Scientist: The target is an antibiotic biosynthesis monooxygenase from Actinomycetes: MIYEHAILDVGESGDGFEAAFAKAKELIARTDGFRRITMSRCHETPGRYLMLVEWDSVAAHLENFRGSADFEQWRALMNPFYTAPPTVEHFTPIDGAAAPGPVVGSPDA

The starting binder is a nanobody, numbered sequentially along its chain and not by an antibody scheme: QLQLVESGGGLVQAGGSMRLSCAASRNTAGDQIGWHRQAPGKQRELVAKIYLDVALYADSVKGRFTISRDNTKNTVYLQMNSLKVEDTAVYYCAATDFTHSKHYWGQGTQVTVSS

Modelled complex:
């Protein structure tokens, strides 16, 4: 499992962008090797978003998604809002490099 | 590489119309192309942008300005109607090349709206 980390800047188009993402997330979510996606607003910079995607592999992102017809539809929905090209990088989690927060009501913590 | 050359600027009376052109040095059908403007002493601001057939406009120009493209001429246009003195600025063409993660600017063209 790897993370796709993307910084997206949309300027003053945040409401339109979020509505577009609500439609677009179904396209990426059906990709072979997709696991999870989240979208978050930046507190410090209005119109900046963090997109985190969990993939089976870098190839699942770059070949299975970016090589698909769904990616063309994704670009059509998302690219109108960008003020600059997204900054995209991939990360491998380090084994044992996570500390859980306080656990409330969970028996597995 | 991408070069952008603006043209069509000049002097116009308030209430008048003007069309700006942005000629690109290559096919830009897959790029986002837009117009920004900078008035003296102000920050550069978005005016309009187009990606495929989706256009977005600044609130200050909605209903007065229209962005369009002719992919056979690698040219993007900004039709400016009902011009106001506050539209006076240098207008810049900009392009976002998503394939190569590059952003390009033209040199700008002056638009002056006289009362």

Where do they meet?

Colleague: All structures and binding outcomes here come from computational prediction, not measurement. The nanobody covers a helical stretch of the target, including A76, N79, P80 and F81, and the following loop from Y82 to P86. Q32 in CDR1 and K49 in CDR2 hydrogen-bond to the target backbone where the helix ends. The binder's Y51, L52, V54 and L56 lie against the helix, while T96, F98 and S101 in CDR3 meet the loop.

Scientist: What does I33V do in the first round?

Colleague: It is predicted to be neutral. Neither isoleucine nor the smaller valine keeps contact with the target from this CDR1 position. The starting design remains the current lead.

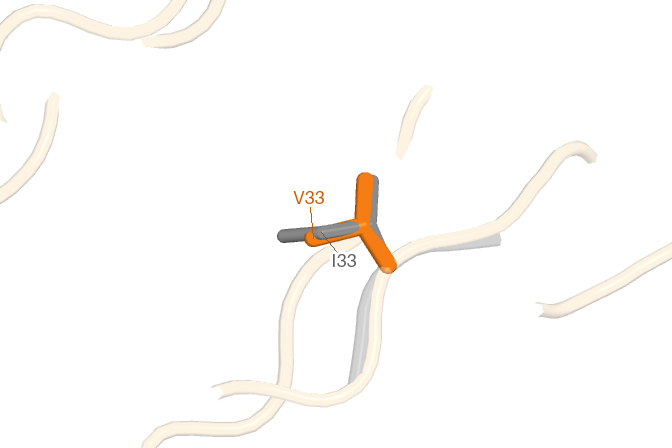
I33V, with the old side chain gray and the new one orange; target residues, blue in these close-ups, are too distant to appear here. These views use one predicted model apiece and draw its polar contacts as dashes; some don't hold up in repeat predictions, and the text doesn't count them.

Scientist: What about T28I, Q32L and H103Q together?

Colleague: That variant ranks about the same and is not kept. Q32 hydrogen-bonds to the backbone of target N79, P80 and Y82, whereas leucine only rests against P80. In CDR3, H103 merely grazes target T83, but glutamine hydrogen-bonds to its backbone. Position 28 makes no lasting contact either way. A gain may be offsetting a loss.

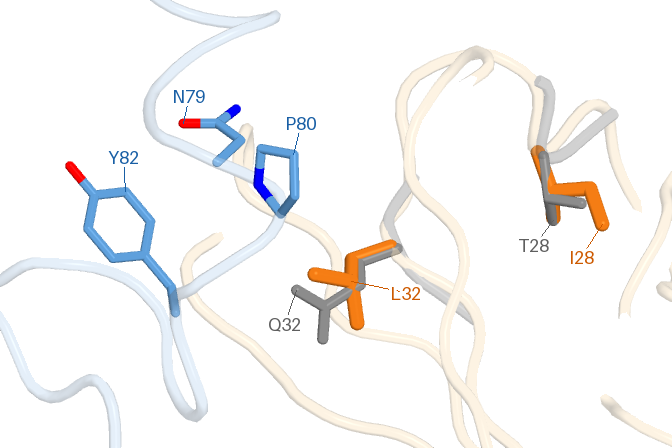
Q32L and T28I, with target N79, P80 and Y82.

Scientist: How does L56F in CDR2 fare?

Colleague: It is predicted to impair binding severely. Leucine sits against target F81, and with phenylalanine the nanobody cannot be placed reliably. The larger, rigid ring may not fit there.

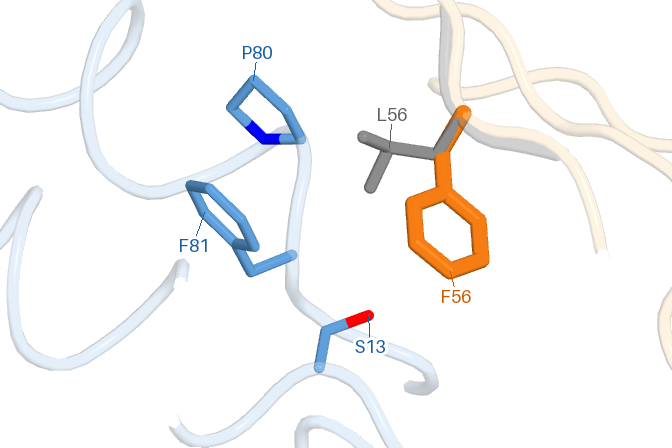
L56F laid onto the current lead's pose, with target S13, P80 and F81.

Scientist: And Q32L by itself?

Colleague: It ranks lower, and its binding arrangement is uncertain. Leucine has no amide to reproduce glutamine's hydrogen bonds to the target backbone. Since it is tolerated alongside T28I and H103Q, those substitutions probably compensate, plausibly through the bond from Q103 to target T83.

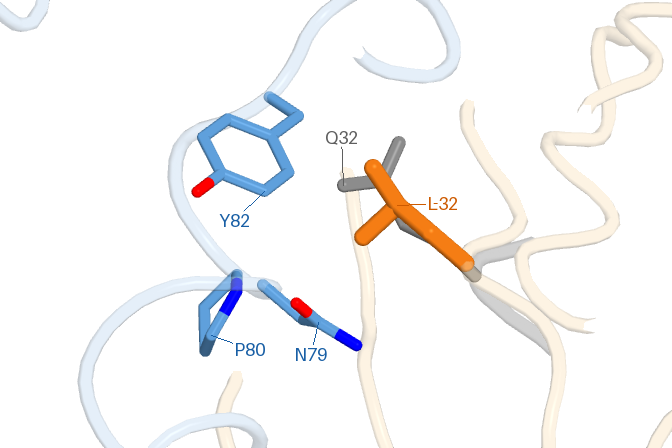
Q32L, with target N79, P80 and Y82.

Scientist: What happens with Q32I, V54L and D97S?

Colleague: This is a much poorer predicted binder, with no dependable model of the complex. It removes the Q32 amide, enlarges the side chain against target P80, and replaces an aspartate that only brushes target P85. Losing the amide is a reasonable suspect, but the effects cannot be separated.

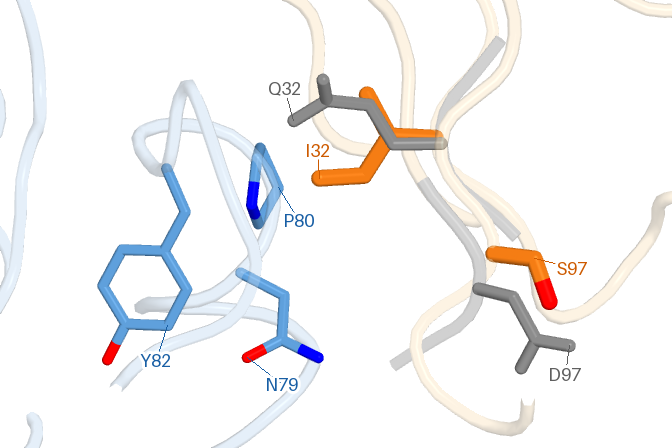
Q32I and D97S, with target N79, P80 and Y82.

Scientist: What does F98V do in CDR3?

Colleague: It is expected to reduce affinity sharply. The phenylalanine ring spans target N79, Y82, P85 and P86, bridging helix and loop. Valine is probably too short to do that, and the variant has no well-defined placement.

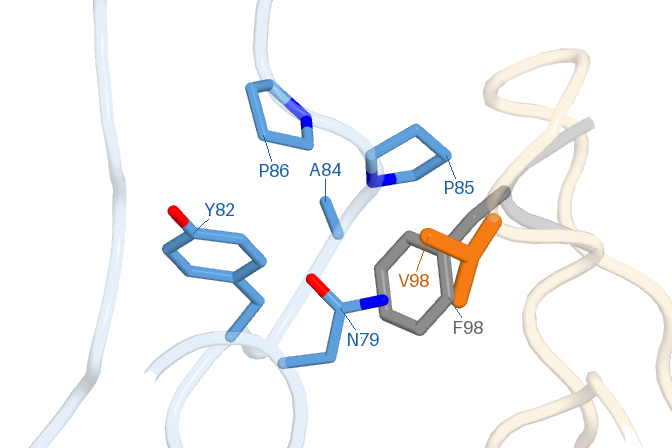
F98V laid onto the current lead's pose, with target N79, Y82, A84, P85 and P86.

Scientist: How about Q32M, V54T and L56V?

Colleague: They rank far lower, and the new contacts cannot be trusted. Methionine lacks glutamine's hydrogen-bond donor, threonine adds a hydroxyl beside target P80, and valine has less reach toward target F81. This round cannot tell us which matters.

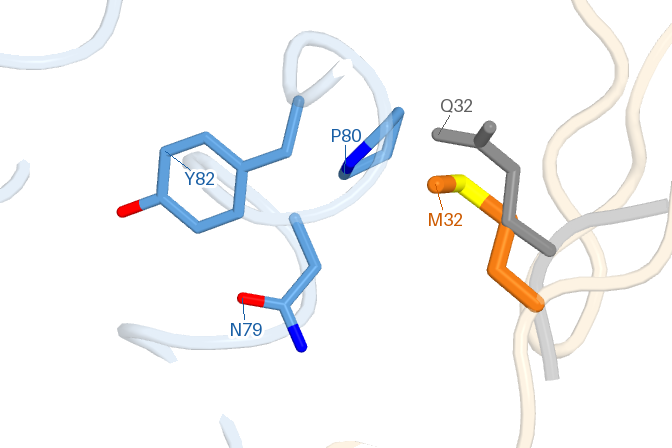
Q32M, with target N79, P80 and Y82.

Scientist: And H103M by itself?

Colleague: It is predicted to improve binding. Histidine only skims target T83, while methionine lies against A84 and P85. A flexible, nonpolar chain plausibly suits the alanine methyl and proline ring. The H103M variant becomes the current lead.

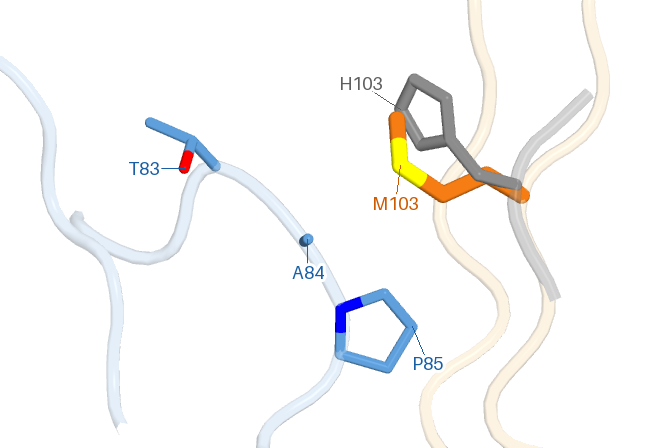
H103M, with target T83, A84 and P85.

Scientist: On that background, what do K49I, F98R and K102H do?

Colleague: They are predicted to be strongly deleterious, leaving no reliable complex. K49 hydrogen-bonds to the backbone of target P80, F81 and Y82. Lysine suits the exposed carbonyls typical of a helix end, and isoleucine's side chain cannot bond to them. Arginine also puts a charge in place of the broadly engaged F98 ring, while K102 has only a glancing contact with target P85 to lose.

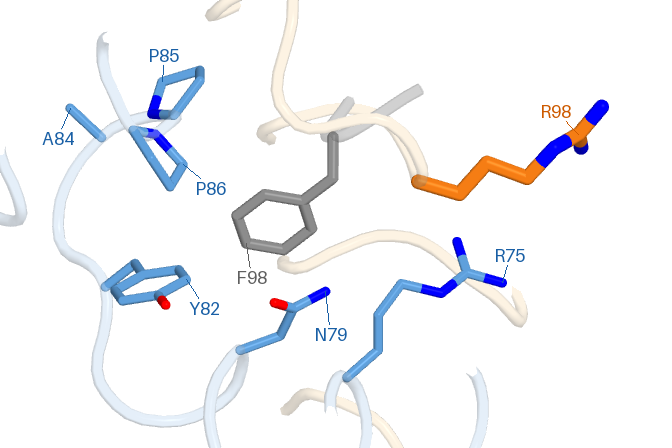
F98R laid onto the current lead's pose, with target R75, N79, Y82, A84, P85 and P86.

Scientist: What about V54T, T96I and M103Q?

Colleague: The combination ranks far higher. Where T96 meets only target P85, isoleucine lies along Y82, T83, A84 and P85. Q103 gives up methionine's contact with target A84, keeps P85 and adds a hydrogen bond to the T83 backbone. T54 rests on target P80 as valine does. Elsewhere, binder Y51 gains target A76, and binder F98 loses P85.

Fuller nonpolar coverage of the loop plus a backbone bond could explain the result, though no substitution is isolated. All three carry forward into the current lead.

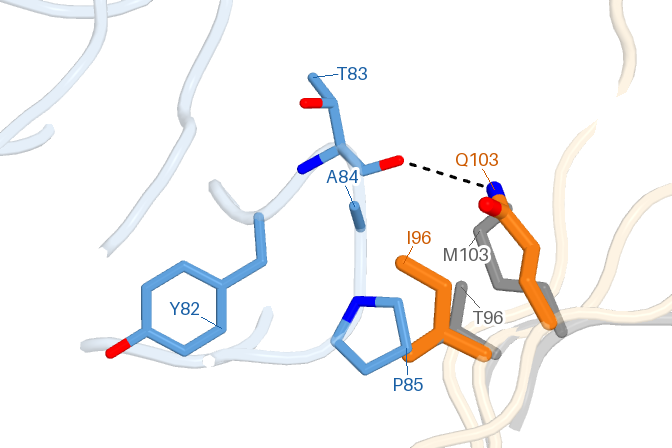
T96I and M103Q, with target Y82, T83, A84 and P85.

Scientist: How do T28I, G30D and H100R compare with that?

Colleague: Predicted binding is essentially unchanged, so they are not kept. D30 forms a salt bridge with target R75, where glycine has no lasting contact, but binder Y51 loses its contact with that arginine. Positions 28 and 100 stay unengaged. The exchange may cancel out, and exposed salt bridges often add little because water competes for both charges.

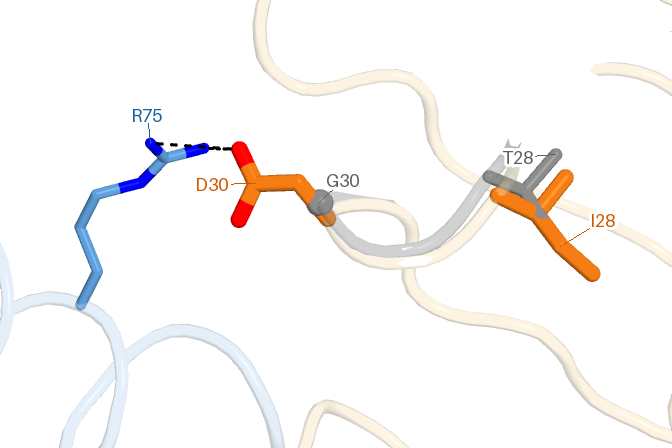
G30D and T28I, with target R75.

Scientist: What does L56K do?

Colleague: It makes a far poorer predicted binder. Lysine still touches target P80 and F81, as leucine does in the current lead, but binder K49 loses its packing against F81 and Y51 loses target A76. A charge beside those nonpolar rings, and near K49, is probably costly even though the contact persists.

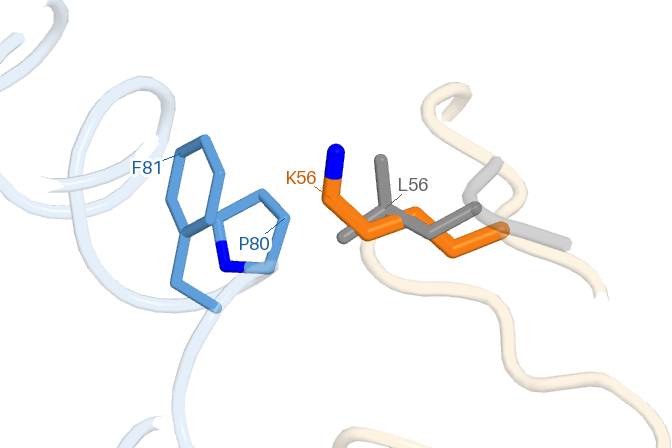
L56K, with target P80 and F81.

Scientist: And Q32N, A55P and H100E?

Colleague: They are expected to reduce affinity greatly. Asparagine keeps glutamine's backbone partners, and positions 55 and 100 have no stable target contact before or after, so their own contacts do not explain it. However, binder L52 loses target A76 and L56 loses target P80. Proline may distort CDR2, though the other substitutions cannot be cleared.

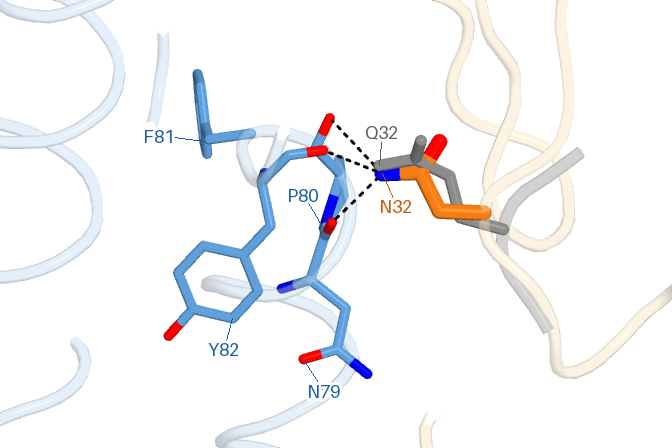
Q32N, with target N79, P80, F81 and Y82.

Scientist: What comes of K49M, T54W and F98Y?

Colleague: That variant ranks much lower, and its position on the target is unresolved. Methionine removes the amino group that bonds to the target backbone, tryptophan adds great bulk beside target P80, and tyrosine adds a hydroxyl to the ring against target N79, Y82 and P86. Any of these could contribute.

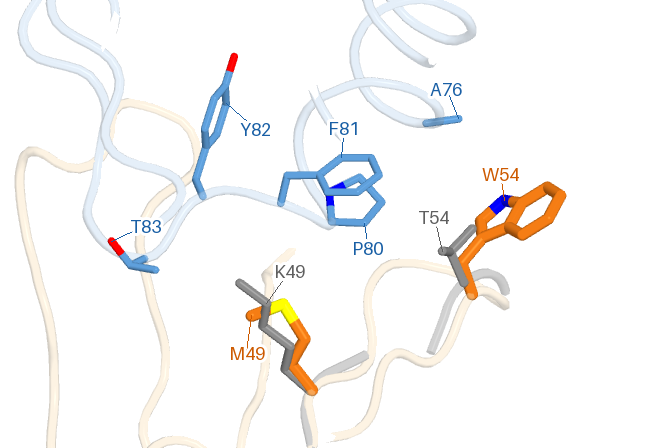
T54W and K49M laid onto the current lead's pose, with target A76, P80, F81, Y82 and T83.

Scientist: How about T54S, I96V and S101K?

Colleague: They are predicted to impair binding substantially. Serine still meets target P80, but valine keeps only A84 and P85, losing isoleucine's reach to Y82 and T83. Position 101 goes from grazing target P85 and P86 to resting on P85, with its new positive charge near target R66. Binder Y51 also loses target R75 and A76. Reduced coverage and charge repulsion may outweigh the contacts that F98 gains with target P85 and Q103 with target A84.

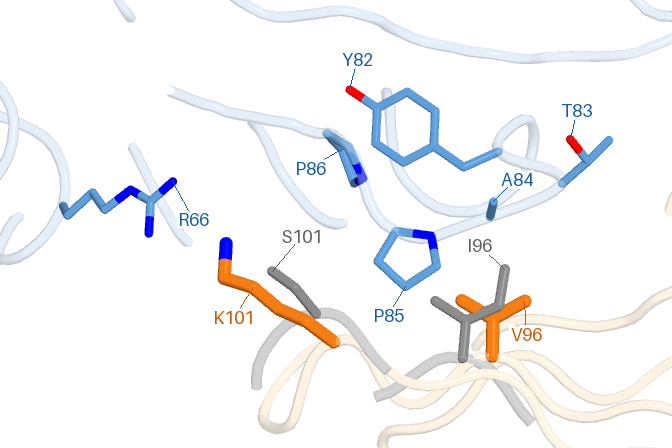
I96V and S101K, with target R66, Y82, T83, A84, P85 and P86.

Scientist: What do Y51H, L56I and S101Y do?

Colleague: Together they rank far lower. Y51 lies across target R75, A76, N79 and P80 and hydrogen-bonds to N79, while histidine keeps only the packing with N79 and P80. I56 retains target P80 but loses F81, and binder K49 stops packing against F81 too. Unlike serine, Y101 hydrogen-bonds to target R66 and settles against P86, but that apparently cannot repay the losses along the helix.

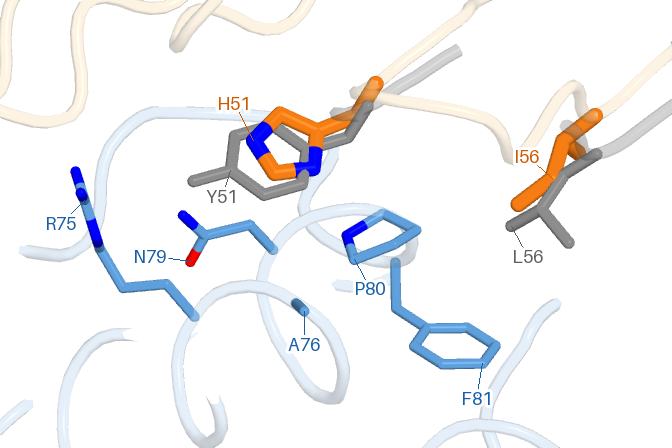
Y51H and L56I, with target R75, A76, N79, P80 and F81.

Scientist: And Q32Y, S101R and Q103R?

Colleague: The set is predicted to be highly deleterious, and no trustworthy arrangement emerges. It replaces both glutamines that bond to the target backbone with larger residues, and R101 might repel target R66. Those explanations remain inferences from the current lead's structure.

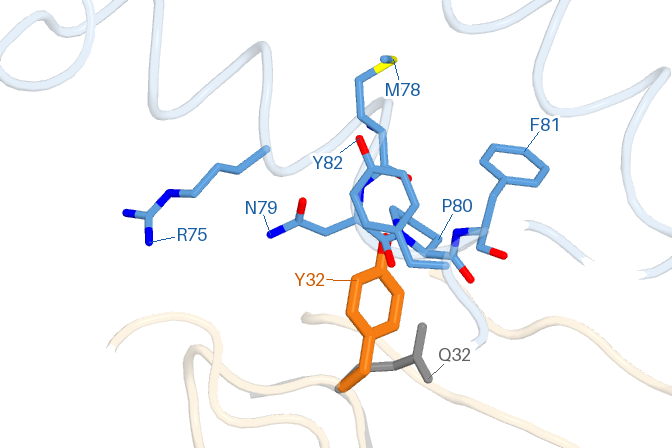
Q32Y laid onto the current lead's pose, with target R75, M78, N79, P80, F81 and Y82.

Scientist: Which design ranks highest overall?

Colleague: The one from round ten, which differs from the start by V54T, T96I and H103Q. It is a far better predicted binder than the start, with a confidently modelled interface. Its sequence is: QLQLVESGGGLVQAGGSMRLSCAASRNTAGDQIGWHRQAPGKQRELVAKIYLDTALYADSVKGRFTISRDNTKNTVYLQMNSLKVEDTAVYYCAAIDFTHSKQYWGQGTQVTVSS

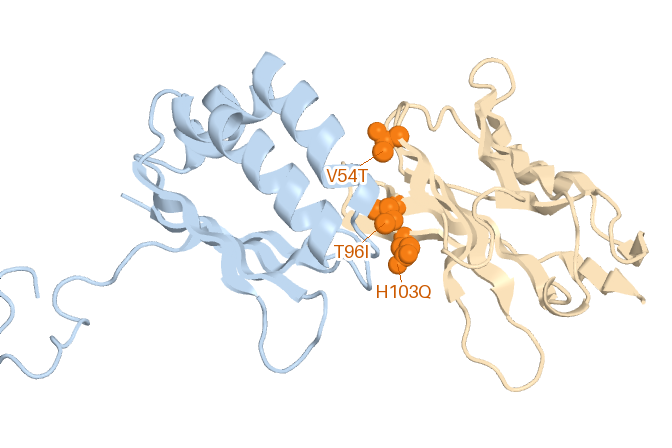
The whole final complex, with the target pale blue, the binder pale orange and the side chains that differ from the start as orange spheres.

Scientist: So what does this target want from a binder?

Colleague: The predictions favor hydrogen bonds to its exposed backbone, surrounded by closely fitted packing. Binder Q32 and K49 supply donors around target N79 to Y82, and Q103 extends that pattern to target T83. Methionine at 103 also ranks above histidine, apparently through nonpolar contact.

Along the helix, they favor the binder's broad Y51 ring, L52 against target A76, a compact threonine or valine at 54 against target P80, and leucine at 56 against P80 and F81. Along the loop, they favor isoleucine at 96 and phenylalanine at 98, although the evidence for positions 51, 54 and 96 comes only from combined substitutions, and 52 is never varied.

The clearest things to avoid are phenylalanine or lysine at 56, shrinking F98, and removing the Q32 amide without compensation. Combined substitutions also caution against a nonpolar residue at 49, proline at 55 and a positive charge at 101. New contacts with target R75 or R66 bring no net predicted gain in variants that also lose packing on the helix.